# Reading a nanobody interface with Coq4

The target was Coq4, a coenzyme Q (ubiquinone) biosynthesis protein from Pseudomonadota: MEFLKQTCRATLREGLSELYCHAPEVAEVSDRKGKSFRDHDLTHVIFGCDTSLEGEILLKPWILFGTTITVDEIKAYQADPEVKRLNEEGLEMMGGRLKTYILAFIYYFPMFFWIWLRCVRNMTEKWPHSEVTEAMLDTPLEELRRRYGITLYRHR

The binder was a nanobody (VHH) that started as: EVQLVESGGGLVQPGGSLRLSCAASGFTFSYDTMYWVRQAPGKGLEWVSEINSDGSTTKYADSVEGRFTISRDNAKNTLYLQMNSLRPEDTAVYYCAKISNYGLLGLGVILSRGQGTLVTVSS

The two are predicted to dock like this:
């Protein structure tokens, strides 16, 4: 996926389309649920995290430390019945995969520190989680990352 | 649209073998980790096995390790599960799955699967 690259010349809108091409099931959920789910999907694109377990784990410090998301927005998102259903399915899958989840958290936990450090040291402005404009959607990812001081943790 | 079509299920005696296949389309198969999950009658979904995008890493539930082998052919967009030494407790509908991890702070998933293929292990 091109949006995983620091110097991706595609726009944010084009990166979101690429995410949805690779994960049509994510697109379907976001089309039904609207803005709050799309805002989350945009963080996958701008912070260069796919929908793998690694991508989802590493995205969390970016959201917490690199965006303007509020506690109220987090609570509203987590209270959504669709999010609760998705979490329940995750727990069912976790039952047979608990060892995998534990090892993944141990392995990726030091990377949370490095992502936090990049947010504190490199970001000139926090990502406006719920206030992405049409102009931003039409801006190349490379330029947005430069503007906000976003240095992707895992580049290829 | 993600499309996954499982095949190869059937009735087999304990100790027997089956090979399941899954034809994938509607996404870039060679990019994604693929999964086998199963659902026994009256039970929830159980993770069985997974294989990363290039096939270099495989993982298995403790209940099937040593008996089942997951593989993939990225040129054919096909996922496989070789099931040996089958036991009655392996009786389930088997699904090929694509899993997207999706949650703000949780570990939620969006699971895409096919219609499944029934495996019955009975004497």
């Amino acid at each position: 996926m091109e949006f995983l690259k620091q110097t991706c010349r595609a726009t944010l809108r084009e990166g979101l389309s690429e995410l949805y091409c690779h994960a049509p099931e994510v697109a379907e959920v976001s089309d039904r649920k609207g803005k709050s789910f799309r805002d989350h999907d945009l963080t996958h694109v701008i912070f260069g995290c796919d929908t793998s377990l690694e991508g989802e784990i590493l995205l969390k410090p970016w959201i917490l430390f690199g965006t303007t998301i509020t506690v109220d927005e987090i609570k509203a998102y987590q209270a959504d019945p669709e999010v609760k259903r998705l979490n329940e399915e995750g727990l069912e899958m976790m039952g047979g995969r608990l060892k995998t989840y534990i090892l993944a958290f141990i392995y990726y936990f030091p990377m949370f520190f490095w992502i936090w450090l990049r947010c504190v040291r490199n970001m000139t402005e926090k990502w406006p989680h719920s206030e992405v404009t049409e102009a931003m959607l039409d801006t190349p990812l490379e330029e947005l990352r430069r503007r906000y001081g976003i240095t992707l943790y895992r580049h290829r | 649209e993600v499309q996954l079509v499982e095949s190869g299920g059937g009735l087999v005696q304990p100790g027997g073998s089956l090979r399941l296949s899954c034809a994938a389309s509607g996404f870039t198969f060679s990019y994604d980790t693929m999964y086998w999950v199963r659902q026994a009658p009256g039970k929830g979904l159980e993770w069985v096995s997974e294989i990363n995008s290039d096939g270099s890493t495989t993982k298995y539930a403790d209940s099937v390790e040593g008996r089942f082998t997951i593989s993939r052919d990225n040129a054919k967009n096909t996922l496989y599960l070789q099931m040996n030494s089958l036991r009655p407790e392996d009786t389930a509908v088997y699904y090929c799955a694509k899993i997207s991890n999706y949650g703000l702070l949780g570990l939620g998933v969006i699971l895409s699967r096919g219609q499944g293929t029934l495996v019955t292990v009975s004497s």

The site was mostly helical. The binder's CDR3 loop made most of the contacts, meeting both charged target residues (Glu25, Asp41, Glu56, Lys60) and hydrophobic ones (Val26, Phe37, Ile74, Leu86). CDR1 lay against target His22, while CDR2 and the framework reached the stretch from target Met93 to Arg97.

All structures and binding outcomes here were computed, and nothing was measured. Numbering runs sequentially along each chain, without an antibody scheme. Each design was made from, and compared with, the best one so far, called the baseline.

## CDR3 and the middle of the site

The replacement I99T was computed to be unfavorable. Binder Ile99 had rested against target Met93, whereas threonine only grazed it and target Glu25. Binder Tyr35 gained contact with the methionine, but apparently this did not make up for a smaller, more polar side chain at 99.

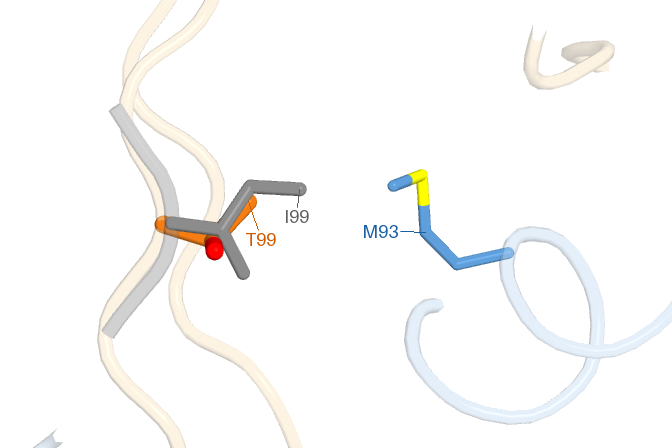
I99T beside target Met93, with the old side chain gray, the new one orange and the target blue. In every panel, a dashed line is a polar contact in that particular model; some don't hold up in repeat predictions, and the text doesn't count them.

With N101F and L104G together, the modelled interaction stayed about the same. Binder Phe101 kept asparagine's backbone hydrogen bond to target Thr51 and its packing, but lost the side-chain bond. Binder Gly104 gave up target Ile63, Ile69, Ile74 and Tyr77, while its backbone bonded to target Glu56 and Lys60. Gains and losses may have cancelled, and neither replacement was kept.

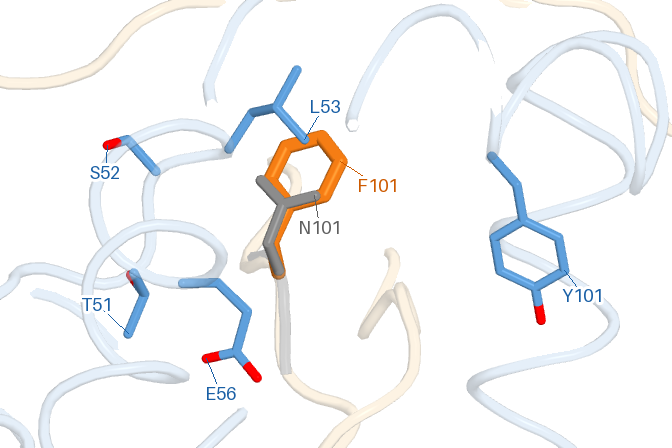
N101F with target Thr51, Ser52, Leu53, Glu56 and Tyr101.

G103H was expected to give a much weaker binder. The backbone of binder Gly103 had hydrogen-bonded to target Glu56, and with histidine there the complex could not be modelled reliably. Glycine fits tight spaces and unusual backbone angles, and the loop may have depended on either property.

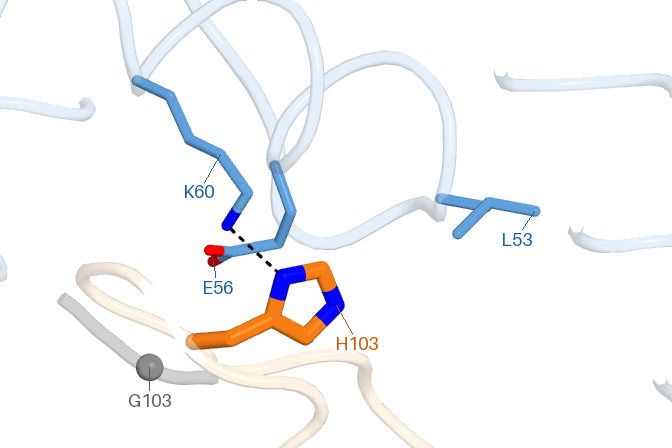
G103H with target Leu53, Glu56 and Lys60.

Combining K98R with L104W weakened the modelled interaction. Binder Arg98 preserved lysine's salt bridge to target Glu25 and its bond to the target His22 backbone, though not its packing. Binder Trp104 left leucine's hydrophobic patch to lie against target Lys60. The indole may have been too bulky, but its effect could not be separated from arginine's.

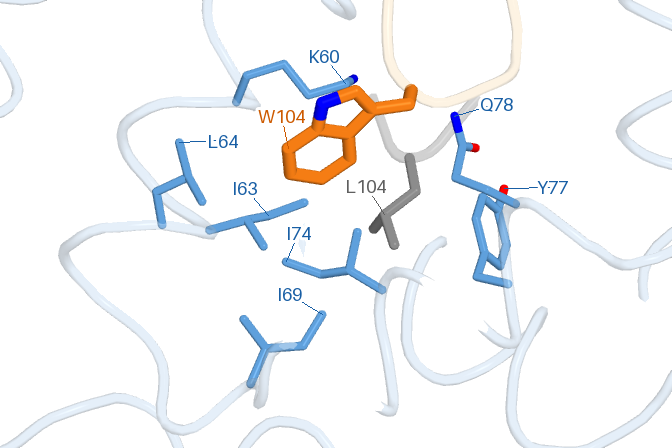
L104W among target Lys60, Ile63, Ile69, Ile74 and Tyr77.

## CDR1 and the flanks of CDR3

The pair Y31F and L107I was computed to be roughly neutral and was not carried forward. Binder Phe31 lay against target His22 as tyrosine had, suggesting that the hydroxyl mattered little. Binder residue 107 kept target Met94 and traded target Tyr101 for Gly90 and Leu91.

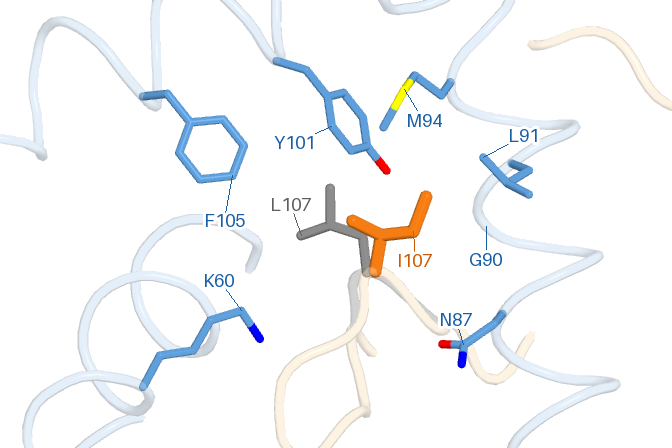
L107I near target Gly90, Leu91, Met94 and Tyr101.

With T28P, the modelled interaction got stronger, and this design became the baseline. Binder Thr28 in CDR1 had made no lasting contact, while proline nestled against target Cys21 and His22. Its ring offered a nonpolar surface and may also have steadied the loop by restricting the backbone.

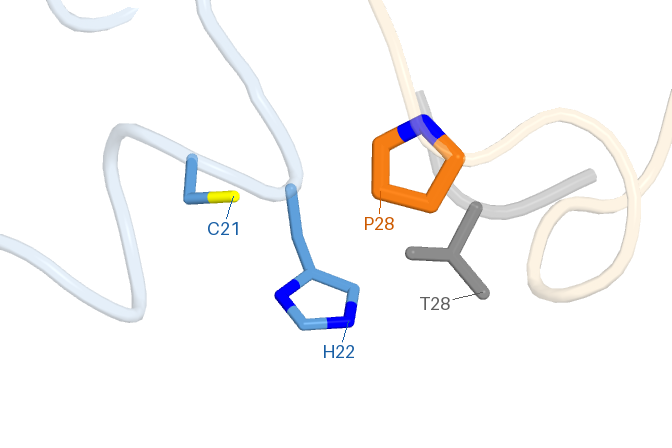
T28P beside target Cys21 and His22.

Y31K with I99V left predicted binding essentially unchanged, so the baseline stood. Binder Lys31 only brushed target His22, and binder Val99 likewise drew back from target Met93. Threonine had loosened that same contact, so its earlier cost may have owed more to polarity than to lost packing.

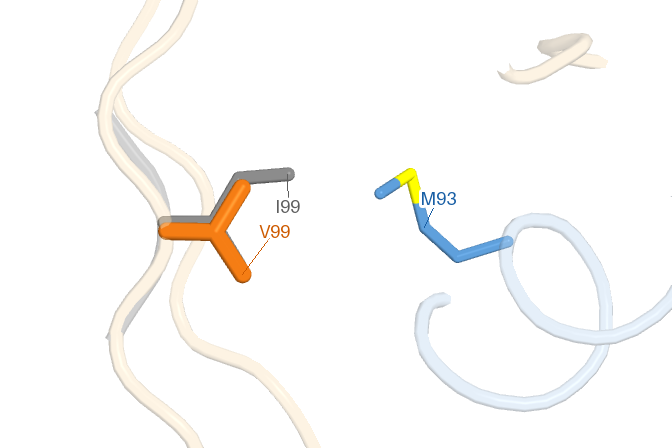
I99V next to target Met93.

The design carrying L104N and I110N was expected to be a far weaker binder, and no dependable bound structure emerged. Binder Leu104 had occupied the patch around target Ile74, and binder Ile110 had contacted target Glu25, Val26, Val29 and Leu86. Polar amides probably suited these largely greasy surfaces poorly, although either replacement could have dominated.

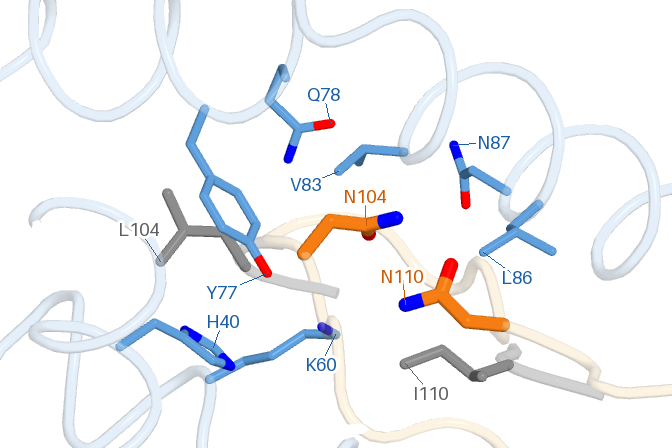
L104N and I110N with target His40, Lys60, Tyr77, Val83 and Leu86.

## The backbone pairings at target Thr51 and Leu86

N101Y and V109I together were computed to be favorable, and both entered the baseline. These binder positions retained their backbone bonds to target Thr51 and Leu86, respectively. The new tyrosine also hydrogen-bonded to target Arg97 and touched the target's own Tyr101, while isoleucine extended to target Met93. Added reach on a preserved backbone plausibly helped, but neither replacement was tested alone.

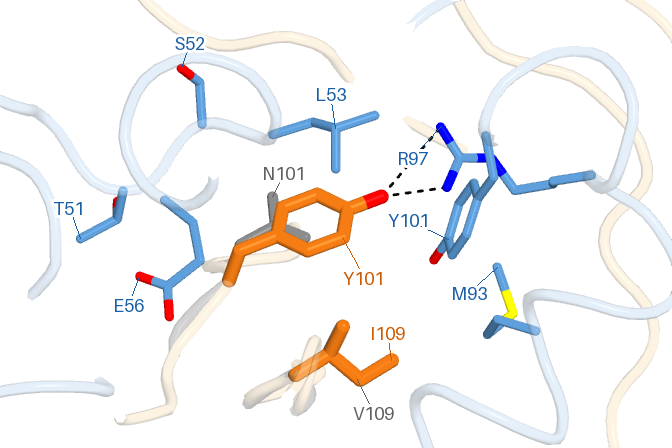
N101Y and V109I with target Thr51, Leu53, Met93, Arg97 and Tyr101.

The modelled interaction got much weaker with Y101L and I109G. The binder could not be placed with confidence, leaving only the old contacts as a guide. Leucine had no hydroxyl to offer target Arg97, and glycine had no side chain to cover target Glu89, Gly90 and Met93.

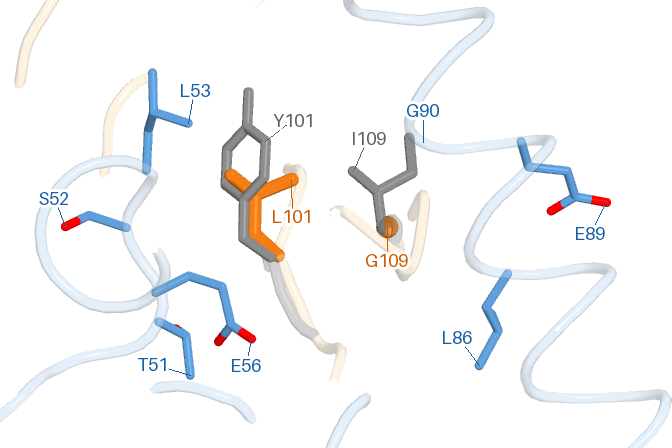
Y101L and I109G with target Thr51, Leu53, Leu86, Glu89 and Gly90.

## Around target Glu25 and His40

K98M plus I109Y was computed to be strongly unfavorable. Binder Met98 touched target Pro24 but lost the salt bridge to target Glu25 and the bond to target His22. Binder Tyr109 kept isoleucine's packing partners, yet exchanged the backbone pairing with target Leu86 for a bond to the target Glu89 backbone. Either lost anchor could have been costly.

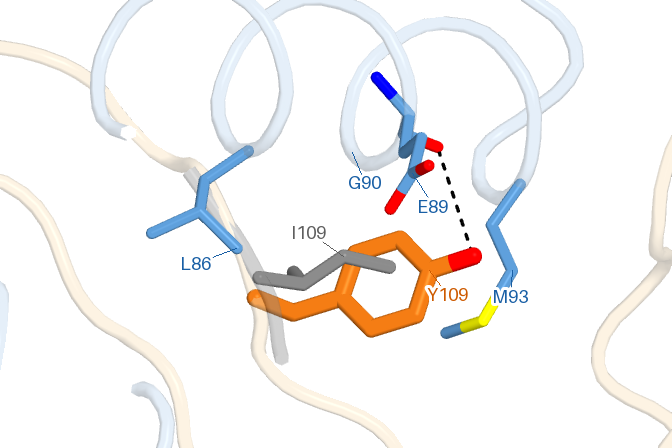
I109Y against target Leu86, Glu89, Gly90 and Met93.

A design with S100H and Y102D was expected to be a weaker binder. Binder His100 kept serine's hydrogen bond to target Thr51 but not to Glu25. Binder Tyr102 had lain among target Val26, Phe37, His40 and Leu86 and bonded to Asp41. Aspartate bonded to target His40 and His44, but shed most of that packing and sat near target Asp41 and Glu56, where like charges probably repelled.

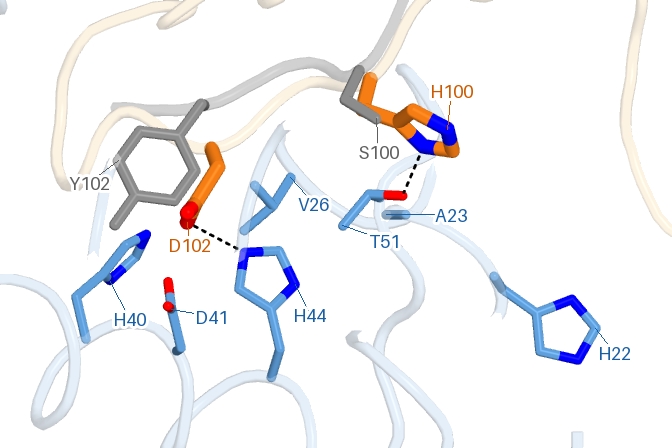
Y102D and S100H with target Val26, His40, Asp41, His44 and Thr51.

When K59S was paired with K98N, the modelled interaction got far weaker. Binder Lys59 in CDR2 had only skimmed target Thr100, so serine removed little. Binder Asn98, short and uncharged, lost both the salt bridge to target Glu25 and the bond to target His22. That seemed the likelier cause, though it was not isolated.

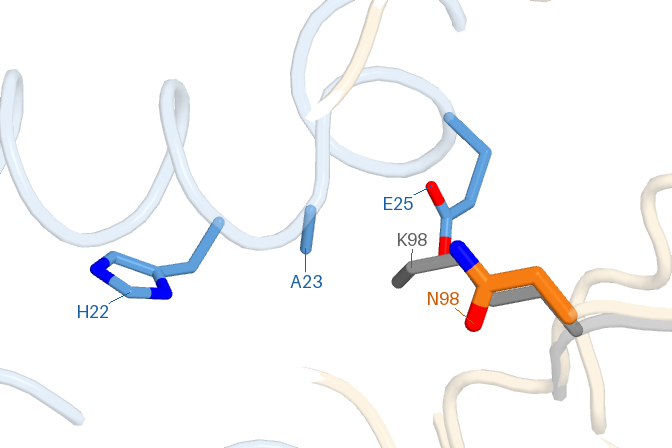
K98N near target His22, Ala23 and Glu25.

S100A with L104F was expected to give a stronger binder, and the pair joined the baseline. Binder Ala100 stayed against target Glu25 without serine's hydrogen bonds. Binder Phe104 kept target Tyr77 but moved from the isoleucine patch to target Phe37, His40 and Val83, its backbone bonding to target Gln78. These aromatic neighbors may have suited a phenyl ring, although alanine could also have contributed.

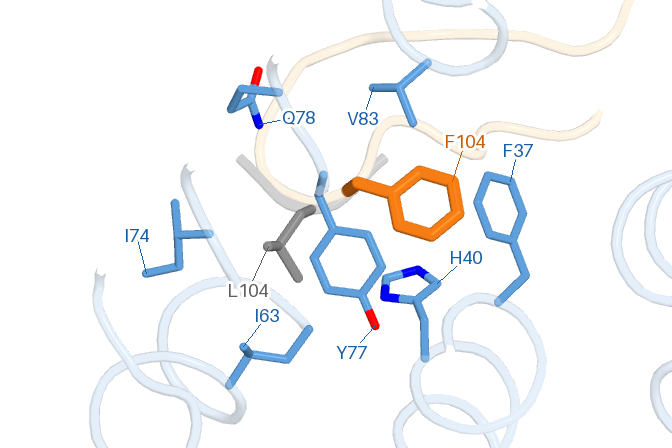
L104F among target Phe37, His40, Ile74, Tyr77, Gln78 and Val83.

Introducing P28H and A100H was computed to be highly unfavorable. Binder His28 lost proline's snug fit, retaining only a glancing contact with target Cys21. Binder His100 gained packing and hydrogen-bonded to target Glu25 and Thr51, yet binder Val2 and Phe27 came away from target Pro24. The local gains apparently did not offset this loosened edge.

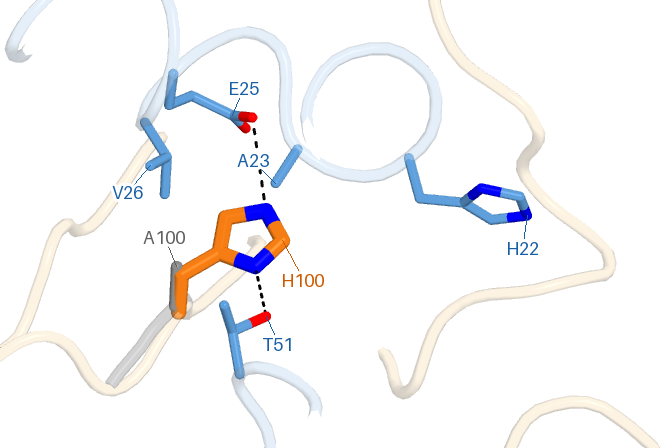
A100H with target Ala23, Glu25, Val26 and Thr51.

## The CDR3 tip and its neighbors

G103R and F104W made the modelled interaction much weaker. Binder Arg103 kept the backbone bond to target Glu56 and reached target Val83. Binder Trp104 left the aromatic cluster for target Lys60, Ile63, Leu64 and Ile74, while binder Leu105 lost target Lys60 and Ile63. The large adjacent side chains may have crowded the loop into a poorer arrangement.

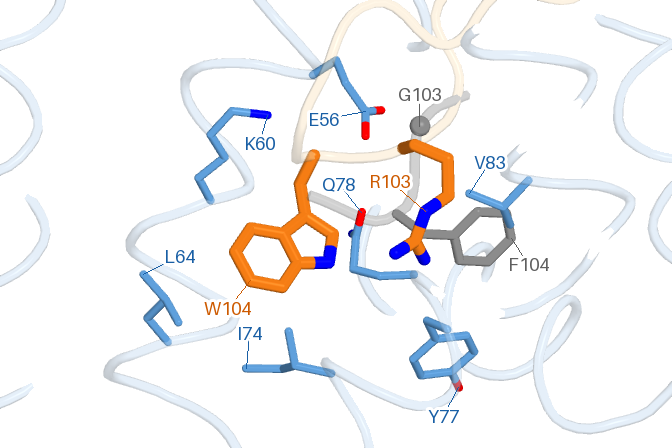
F104W and G103R, with the old binder laid onto the new pose, near target Glu56, Lys60, Leu64, Ile74 and Val83.

Y35K combined with Y101N was expected to yield a far weaker binder, with no trustworthy model of the complex. Binder Tyr35 had lightly touched target Arg97, and binder Tyr101 had hydrogen-bonded to it. Asparagine at 101 had been compatible with earlier complexes, so a new positive charge near that arginine may have added to the damage.

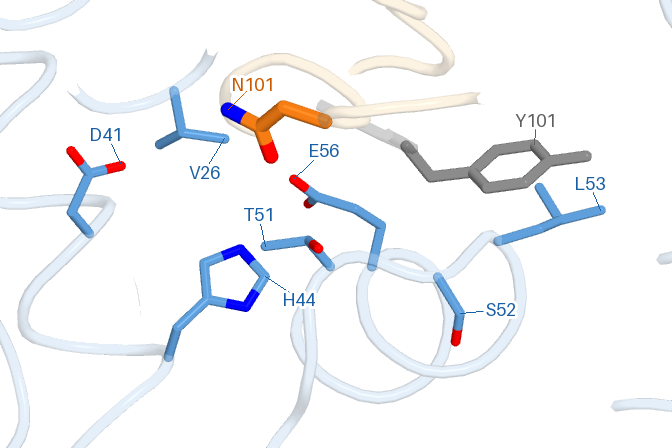
Binder Y101N with target Thr51, Ser52, Leu53 and Glu56.

The replacements F104Y and I109L were computed to be unfavorable. Binder Tyr104 hydrogen-bonded to target His129 but left target Phe37 and Val83. Binder Leu109 lost the backbone pairing with target Leu86 and the contact with target Glu89. An added hydroxyl and a shifted branch thus seemed enough, together, to disturb the fit.

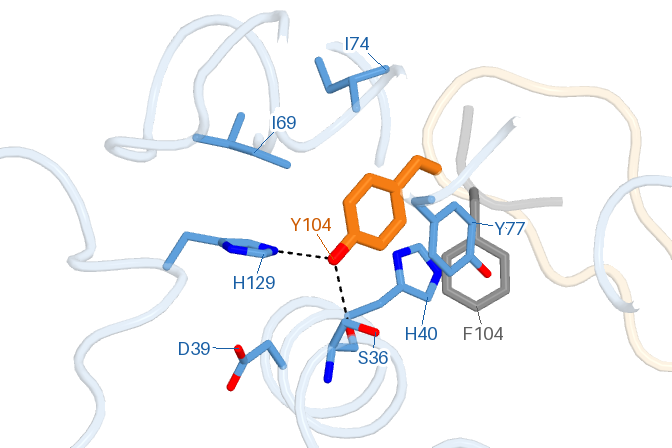
F104Y near target His40, Ile69, Tyr77 and His129.

## What the predictions favored at this site

The best design carried T28P, S100A, N101Y, L104F and V109I, and was expected to be a much stronger binder than the start: EVQLVESGGGLVQPGGSLRLSCAASGFPFSYDTMYWVRQAPGKGLEWVSEINSDGSTTKYADSVEGRFTISRDNAKNTLYLQMNSLRPEDTAVYYCAKIAYYGFLGLGIILSRGQGTLVTVSS

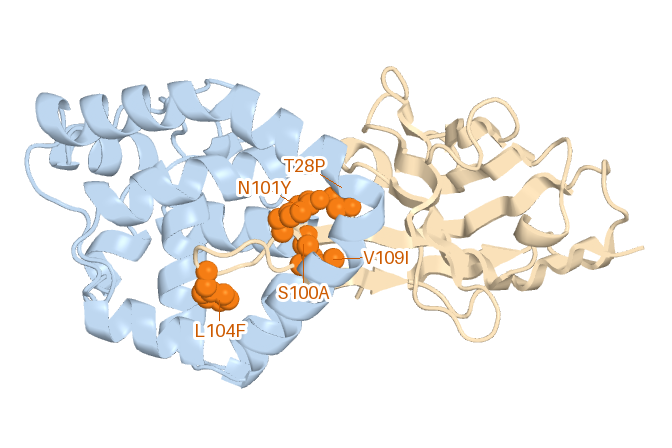
The whole final complex, with the target pale blue, the binder pale orange and the side chains that differ from the start as orange spheres.

CDR3 carried the modelled interface. The predictions favored lysine at binder 98 opposite target Glu25, a small residue at 100 and glycine at 103. They also favored aromatic rings: binder Tyr101 reaching target Arg97, and binder Tyr102 and Phe104 around target Phe37 and His40. Isoleucines at binder 109 and 110 suited the surface near target Leu86. Outside CDR3, proline at binder 28 was favorable on its own, while binder Trp47 and Glu50 contacted target Arg97 but were never varied.

Binder positions 31 and 107 appeared tolerant, and 99 accepted valine better than threonine. The predictions disfavored designs with bulk at 103, histidine at 100, an acid at 102, loss of the positive charge at 98, or asparagine at both 104 and 110. Tryptophan or tyrosine at 104, and glycine, leucine or tyrosine at 109, also appeared only in designs predicted to be weaker. Most replacements came in pairs, so these preferences were firmer for the combinations than for any single residue.